User: The site on Peptidase M52 from Streptomyces offers an exposed strand edge, flanked by loops and by helices that mix oily and charged side chains. How can a small binder satisfy that backbone and also suit the chemistry on either side?

The target sequence is: MRVMVAGVGNVLRRDDGFGVEVARRLAGVPLPRGTRVADYGIRGVHLAYELMAGYDGLILVDAMRCGGPPGTVCVLDPERPDGTRETAAVAAAPMDAHDMGPEAVLALLDRLGVRLPWVLVVGCEPAELGEGMGLSAAASGAVEEAVRLVRQLLDERVTEVTKVTEATEKGTGHRA

The starting 63-residue minibinder is: MRLLYLVWSETDPESGERYIYFYDAVRDRLFEYLADEGEGHQRELAKDAPQFLRARRIRARYQ

Predicted starting complex, target first:
């Protein structure tokens, strides 16, 4: 299984650099075999081109509104349970927008015909998006939790599939 | 987009301890742990998770 973990966002806009910082942190930790971590910044077309090489999954990490206080981390599945995808953001997402949130990246992938078996989004509610480098205290405090969540998602999508198969072979009563 | 998980923190003004809240939106289960101790010390809160989130004005942007 080949999985991309892509950090996106503009490091020159404070908390919009969140995804890039998470990708930097993940590059230094053990991840399941076949996992690639990369910093794409604002280069969504380069990410789309790389994904054409045959990935089975994508975890996209970015700053975004999650509906909680600054520093809140959310995990979203852009696919509906029946396999259809919400396309509302596609019509409004320009290719060169400064505020290229996860919806715009997903719209770009769709427009270029990039399809993957699964995609997940890990977002962080920003506190500060003005000019400048460096995360706010709220976003900076969320990096560790986002790293943990990405590792958990990889475990669920890669490792747990293997464990479910093995548990079924050994018997369903092993754990209650 | 569908919400799977939500994580945020709150600091207890008296103790100064930072608590991490982890909400599993698929199963509607809410957990709490101390940031300094990590998720290995988490406990599930026996609360109505939707009511708990509303009291804090936390609303997922995507459903």
């Amino acid at each position: 299984m080949r999985v991309m973990v892509a950090g996106v966002g503009n490091v020159l806009r404070r908390d919009d650099g969140f995804g890039v910082e998470v990708a930097r942190r993940l590059a230094g930790v053990p991840l399941p075999r076949g996992t690639r971590v990369a910093d794409y910044g604002i280069r969504g077309v380069h990410l789309a081109y790389e994904l054409m090489a045959g990935y089975d999954g994508l975890i996209l990490v970015d700053a975004m509104r999650c509906g909680g206080p600054p520093g809140t981390v959310c995990v979203l599945d852009p696919e509906r349970p029946d396999g259809t995808r919400e396309t509302a953001a596609v019509a409004a997402a320009p290719m060169d927008a400064h505020d290229m949130g996860p919806e715009a990246v997903l719209a770009l992938l769709d427009r270029l015909g990039v399809r993957l078996p699964w995609v997940l989004v890990v977002g962080c509610e920003p506190a500060e998006l003005g000019e400048g480098m460096g995360l706010s205290a709220a976003a900076s405090g969320a990096v560790e939790e986002a790293v943990r969540l990405v590792r958990q998602l990889l475990d669920e999508r890669v490792t747990e599939v293997t464990k479910v198969t093995e548990a079924t072979e050994k018997g369903t009563g092993h754990r209650a | 987009m569908r919400l799977l998980y939500l994580v945020w923190s709150e600091t207890d003004p008296e103790s100064g301890e930072r608590y991490i809240y982890f909400y599993d939106a698929v199963r509607d289960r809410l957990f709490e742990y101390l940031a300094d101790e990590g998720e290995g010390h988490q406990r599930e809160l026996a609360k109505d998770a939707p009511q708990f989130l509303r009291a804090r004005r936390i609303r997922a942007r995507y459903q």

Expert: In the starting model, the binder's first strand pairs with target V73, V75 and D77. Its sheet meets the target helices around E145 to E156, while its helix lies by the loop at R65 to P69. Every structure and change in binding described here is computed, not measured. Each variant is compared with the parent, the best design up to that point.

User: I'm curious whether L3→Y/R61→E is predicted to hold the target more firmly than the parent does.

Expert: No, far less firmly, and no reliable bound structure emerges. In the parent, binder L3 rests on target L76, and binder R61 forms a salt bridge with target E103. Glutamate would put like charges together there, and tyrosine may crowd L76, but either replacement could be responsible.

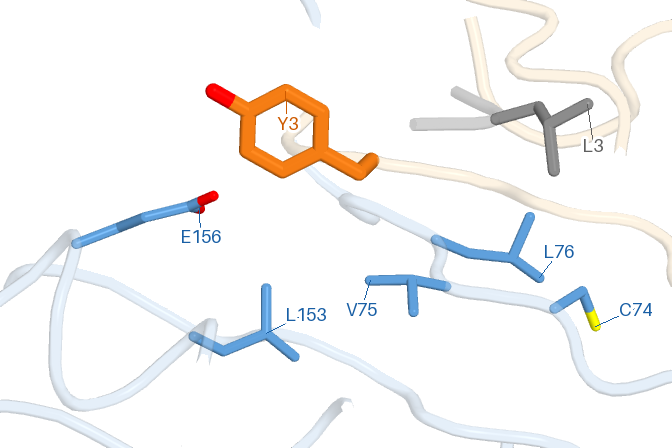
L3→Y overlaid on the parent's pose near target C74, V75 and L76, with the old side chain gray, the new one orange and target residues blue. These views use one predicted model apiece and draw its polar contacts as dashes; the description keeps to bonds found in a majority of the models.

User: Could Y5→F/F22→V/R59→K give a tighter predicted hold?

Expert: No, a far looser one. Binder F5 keeps its backbone pairing with target V75 but loses tyrosine's hydrogen bond to E156 and its contact with L153. The smaller V22 no longer reaches target L149, while K59 keeps the backbone bond to target G67. Binder contacts with R148 also go, suggesting that this flank loosens.

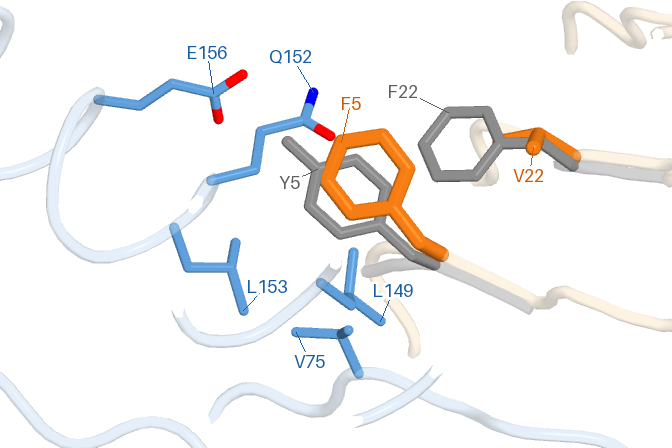
Y5→F/F22→V beside target V75, L149, L153 and E156.

User: Is Y5→I/I58→Q predicted to bind worse than the parent?

Expert: Yes, far worse, with no trustworthy placement on the target. Isoleucine at binder position 5 cannot supply the hydrogen bond to target E156. Glutamine puts a polar group where binder I58 lay against target G68 and P69, so both flanks may suffer.

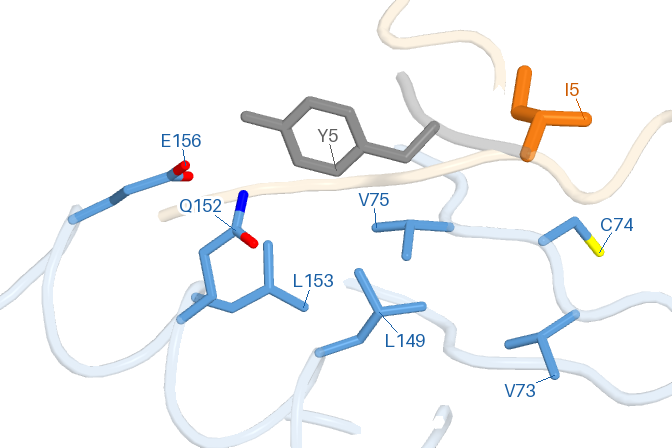
Y5→I superimposed on the parent's pose, with target V75, L153 and E156.

User: Would R2→T/E39→H/I58→L hurt the modelled grip?

Expert: Yes, it is predicted to weaken greatly, and the binder's position becomes uncertain. The parent's R2 pairs with target D77 and touches P81, its E39 meets target R148, and its I58 covers the target loop. Removing charges that complement D77 and R148 might matter, but no new contacts are available to confirm that.

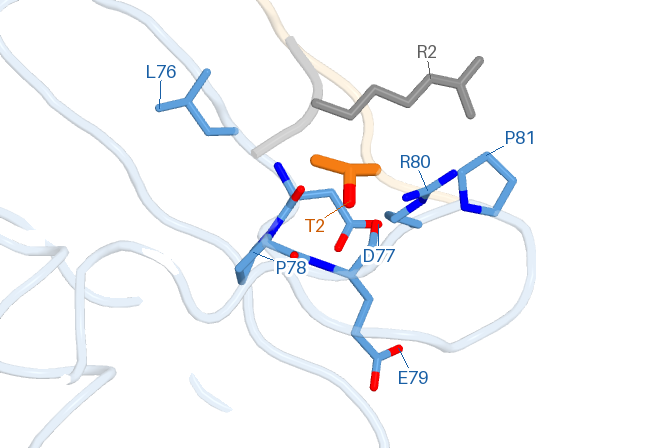
R2→T placed on the parent's pose near target D77 and P81.

User: Does Y5→F/A60→K/Y62→F leave the target bound more firmly in the prediction?

Expert: No, less firmly. Binder F5 again lets go of target L153 and E156. Binder F62 gives up the hydrogen bond to target E103, though it keeps M64 and L76 and adds C66. K60 makes no lasting contact where alanine only grazed the target loop. The missing hydroxyls are plausible causes, but their effects cannot be separated here.

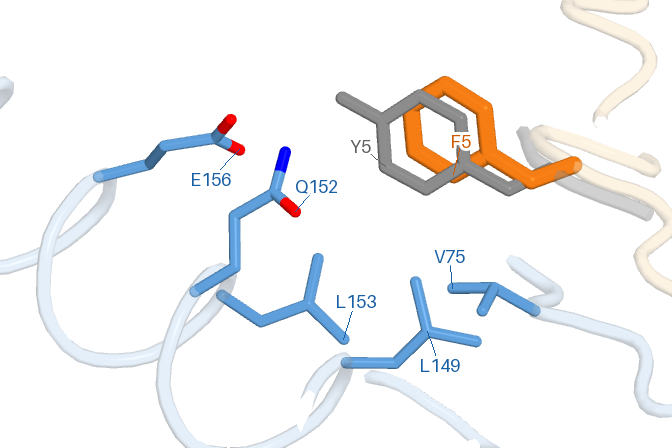
Y5→F with target V75, L153 and E156.

User: Could Y5→H/G40→A tighten the predicted hold?

Expert: No, it is far looser, with no dependable docking. Histidine is shorter than binder Y5 and may not span from target V75 to E156. Binder G40 has no persistent target contact, but alanine could restrict the shape of its loop.

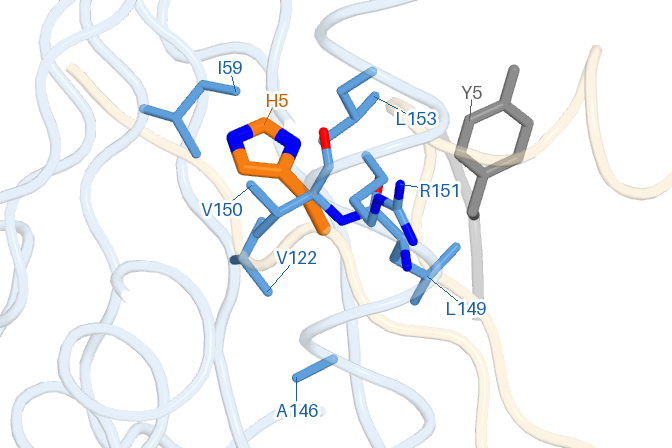
Y5→H laid over the parent's pose, with target L149 and L153.

User: Is Y5→F/L6→K expected to be a worse binder?

Expert: Yes, much worse, and the binder shifts. Its L6 lay on target T72 and C74, whereas K6 forms salt bridges with D77 and E79. Binder F5 moves to target C66, C74 and L76, and binder V7 and F22 leave target L149. The new charge pairs apparently do not repay the displaced strand and lost nonpolar contact.

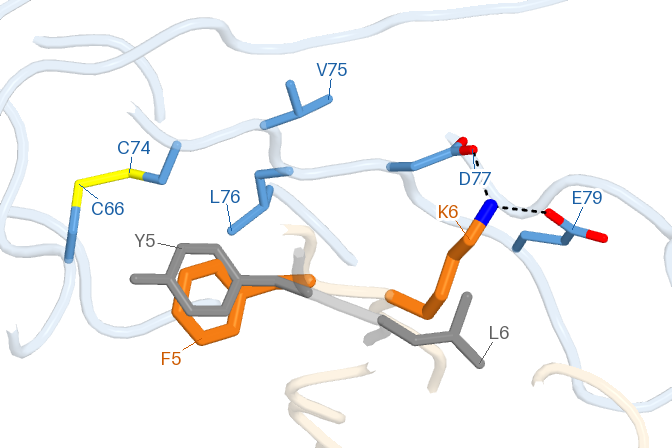
Y5→F/L6→K with the parent laid onto the variant's pose, near target C74, L76, D77 and E79.

User: Would R2→K/Y5→N/F22→M harm the predicted grip?

Expert: Yes, severely, leaving no credible complex. Lysine preserves the binder's charge near target D77, but asparagine and methionine remove the rings that met target L153 and L149. Losing that broad nonpolar cover is a possible explanation.

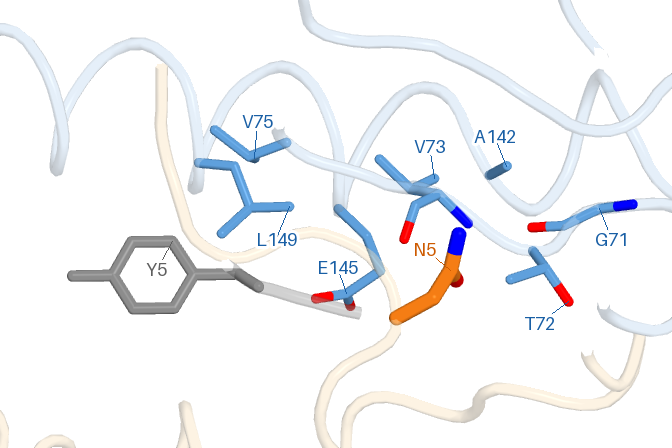
Y5→N set onto the parent's pose, with target V73, V75 and L149.

User: I wonder whether R2→E/Y33→P makes the modelled binding firmer.

Expert: No, it is far weaker, and the arrangement is unresolved. Binder E2 would bring a negative charge next to target D77. Proline removes binder Y33's hydrogen bonds to target E145 and R148 and, lacking a backbone NH, may disrupt the binder's third strand.

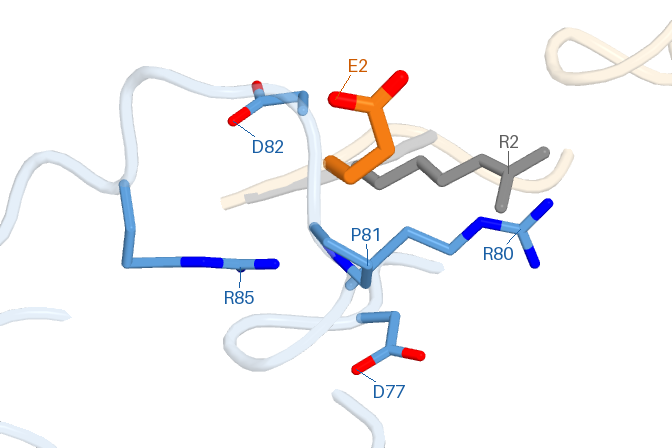
R2→E near target D77, R80 and P81.

User: Could I20→Y/Y33→W/A60→F give a tighter computed hold?

Expert: No, a much looser one, without a convincing bound structure. Binder I20 only brushed target E145, and binder A60 skimmed target C66 and G67, so large rings may not fit. Tryptophan also lacks the hydroxyl that binder Y33 offered to target E145 and R148.

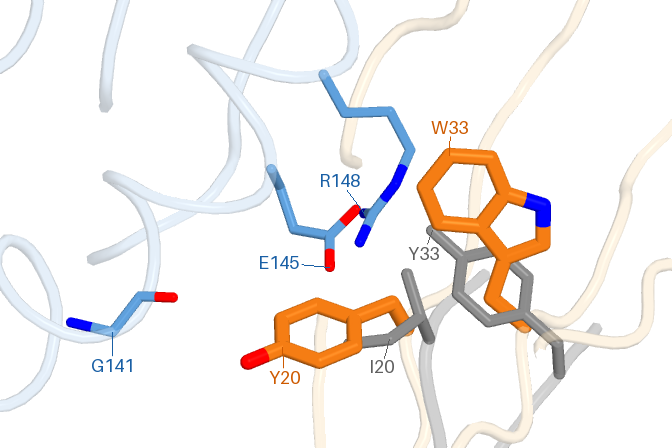
Y33→W/I20→Y overlaid on the parent's pose beside target G141, E145 and R148.

User: Is Y5→R/I20→V worse than the parent in predicted binding?

Expert: Yes, far worse. Binder R5 forms a salt bridge with target E156 but loses L153, while V20 settles against target E145. The binder shifts, and its V7 and F22 come off target L149. This suggests that reaching E156 is not enough without the surrounding nonpolar fit.

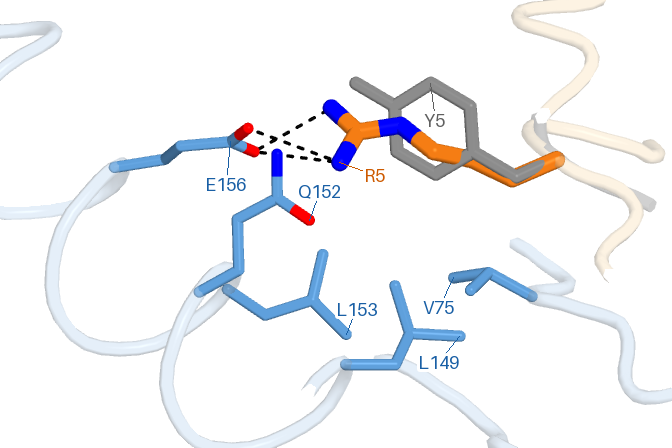
Y5→R with target V75, L149, L153 and E156.

User: Would M1→L/R2→E/L3→I hurt the expected grip?

Expert: Yes, the predicted loss is large, and no placement is reliable. Binder M1 nestled among target L76, P78, E103 and V121, with binder L3 also on L76. Differently branched side chains may fit poorly there, and binder E2 again risks repelling target D77.

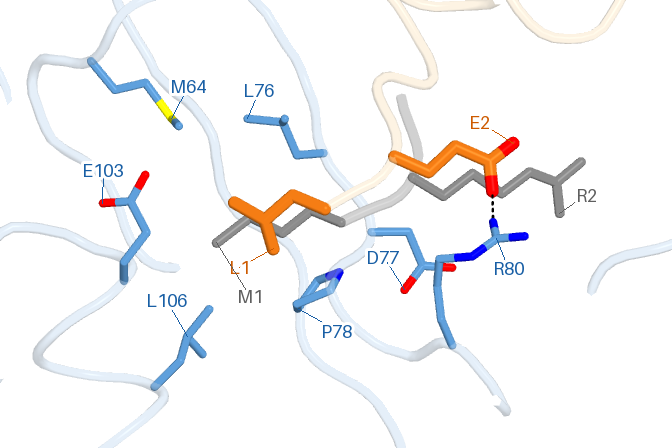
M1→L/R2→E near target L76, D77, P78 and E103.

User: Does R59→K/Y62→F hold the target more firmly in the model?

Expert: Yes, more firmly, and it becomes the parent. Binder F62 trades target M64 and the E103 hydrogen bond for C66, keeping L76. Binder K59 lets go of target G67, but binder I58 now touches that glycine and R61 bonds to its backbone. The helix may sit better against the loop, although binder M1, Y5 and E39 each lose some contact. Neither replacement is tested alone.

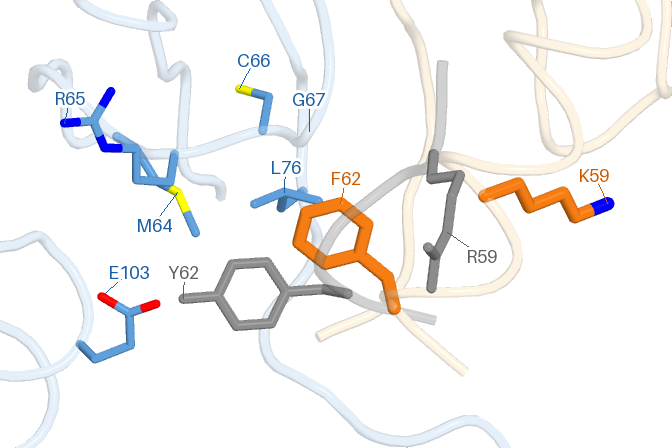
Y62→F/R59→K beside target M64, C66, G67, L76 and E103.

User: Could E39→P/R54→L/F62→Y give a tighter predicted hold?

Expert: Yes, a tighter one, so this is the new parent, with K59 retained. Binder P39 rests on target R148, which glutamate by now only grazed. Binder L54 meets target P69, where arginine had no stable contact. The restored Y62 keeps target L76 and now hydrogen bonds to the C66 backbone. Binder Y33 also presses on target E145, while R61 loses its bond to target G67. Closer fit on both flanks may explain the gain, with the credit shared.

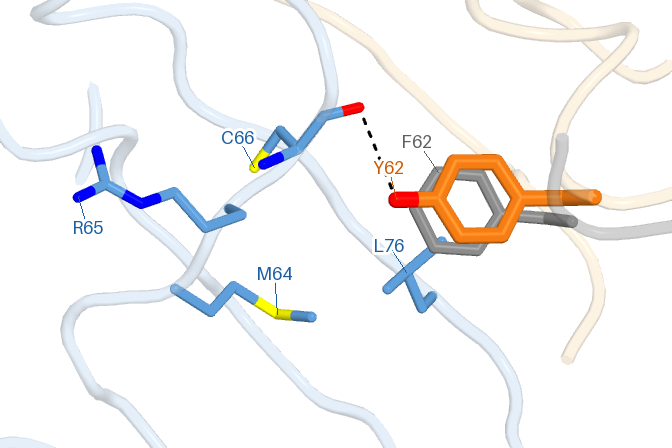
F62→Y with target M64, R65, C66 and L76.

User: Is L3→W/L4→Y/P39→Y predicted to bind worse than this parent?

Expert: Yes, far worse. Binder W3 extends from target L76 to C66 and C74, but Y4 loses leucine's contact with target D77, and Y39 only skims target E145 and R148. Binder Y33 and R61 also lose contact with target E145 and G67, respectively. The added bulk may push the flanks away.

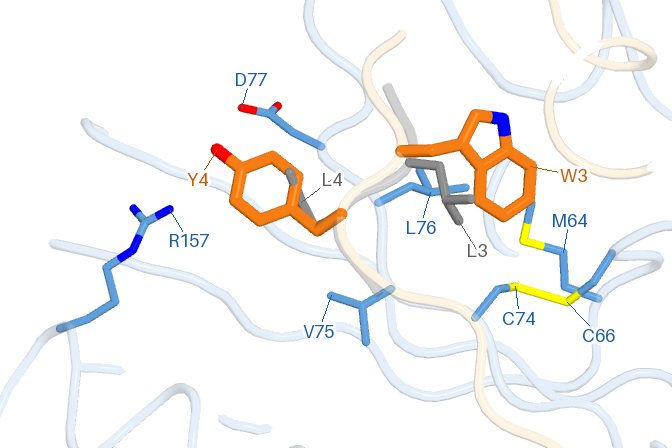
L4→Y/L3→W near target C66, C74, V75, L76 and D77.

User: Would L3→W/Y62→L hurt the modelled grip?

Expert: Yes, it is predicted to weaken sharply. Binder W3 adds target C74 to L76, but L62 keeps neither tyrosine's bond to target C66 nor its contact with L76. Binder R61 regains its bond to target G67, yet L54 leaves target P69, and V7 and Y33 ease off target E145. Both W3 variants fare poorly despite touching more of the strand, which hints at crowding.

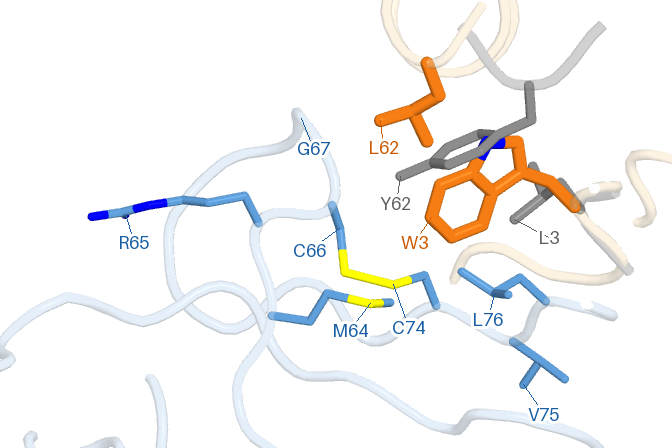
L3→W/Y62→L with target C66, C74 and L76.

User: I'm curious whether Y33→F/L54→F binds more firmly in the prediction.

Expert: No, about as firmly, so the parent stays. Binder F33 loses the hydrogen bond to target E145 and only brushes E145 and R148, while F54 covers target P69 as leucine did. Binder L6 gains target T72, and I58 and R61 lose some contact with the target loop. The hydroxyl at 33 may be dispensable, or the changes may offset each other.

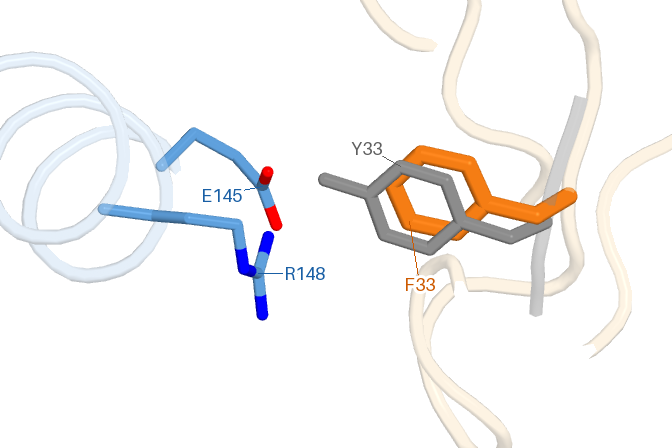
Y33→F beside target E145 and R148.

User: Which design is best overall?

Expert: It is the one carrying E39→P/R54→L/R59→K, with position 62 back to tyrosine. It is predicted to bind far better than the start, with a confidently modelled interface.

Its sequence is: MRLLYLVWSETDPESGERYIYFYDAVRDRLFEYLADEGPGHQRELAKDAPQFLLARRIKARYQ

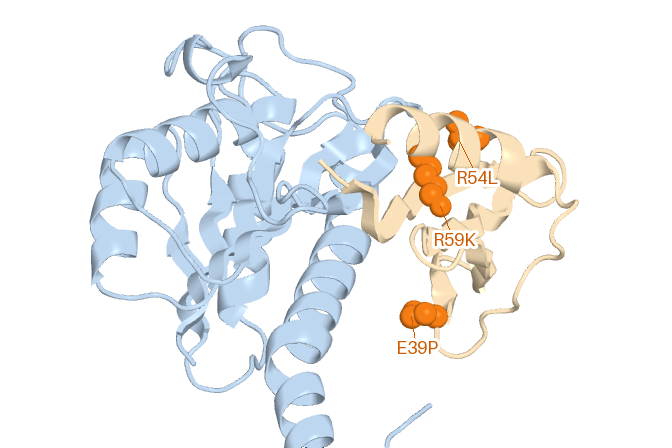
The final complex, with the target pale blue, the binder pale orange and side chains that differ from the start as orange spheres.

User: What does this target want from a binder?

Expert: Since replacements always came in groups, the preferences are inferences. The predictions favor an intact first strand, with binder positions 2, 4, 5 and 7 pairing to target D77, V75 and V73. They favor M1 and L3 over target L76, R2 beside D77, and leucines at 4 and 6. Binder Y5 suits this site by combining a ring against target L153 with a hydroxyl for E156, and every variant replacing it loses predicted binding. Binder V7 and F22 supply nonpolar cover for target L149.

On the flanks, the predictions favor binder P39 against target R148, tyrosine or perhaps phenylalanine at 33, and leucine or phenylalanine at 54 against target P69. They also favor binder I58 on the glycine loop and an aromatic ring at 62 over target L76. They disfavor variants with glutamate at binder position 2 or 61, large rings at 3, proline in the third strand, or new salt bridges that come at the expense of covering target L149.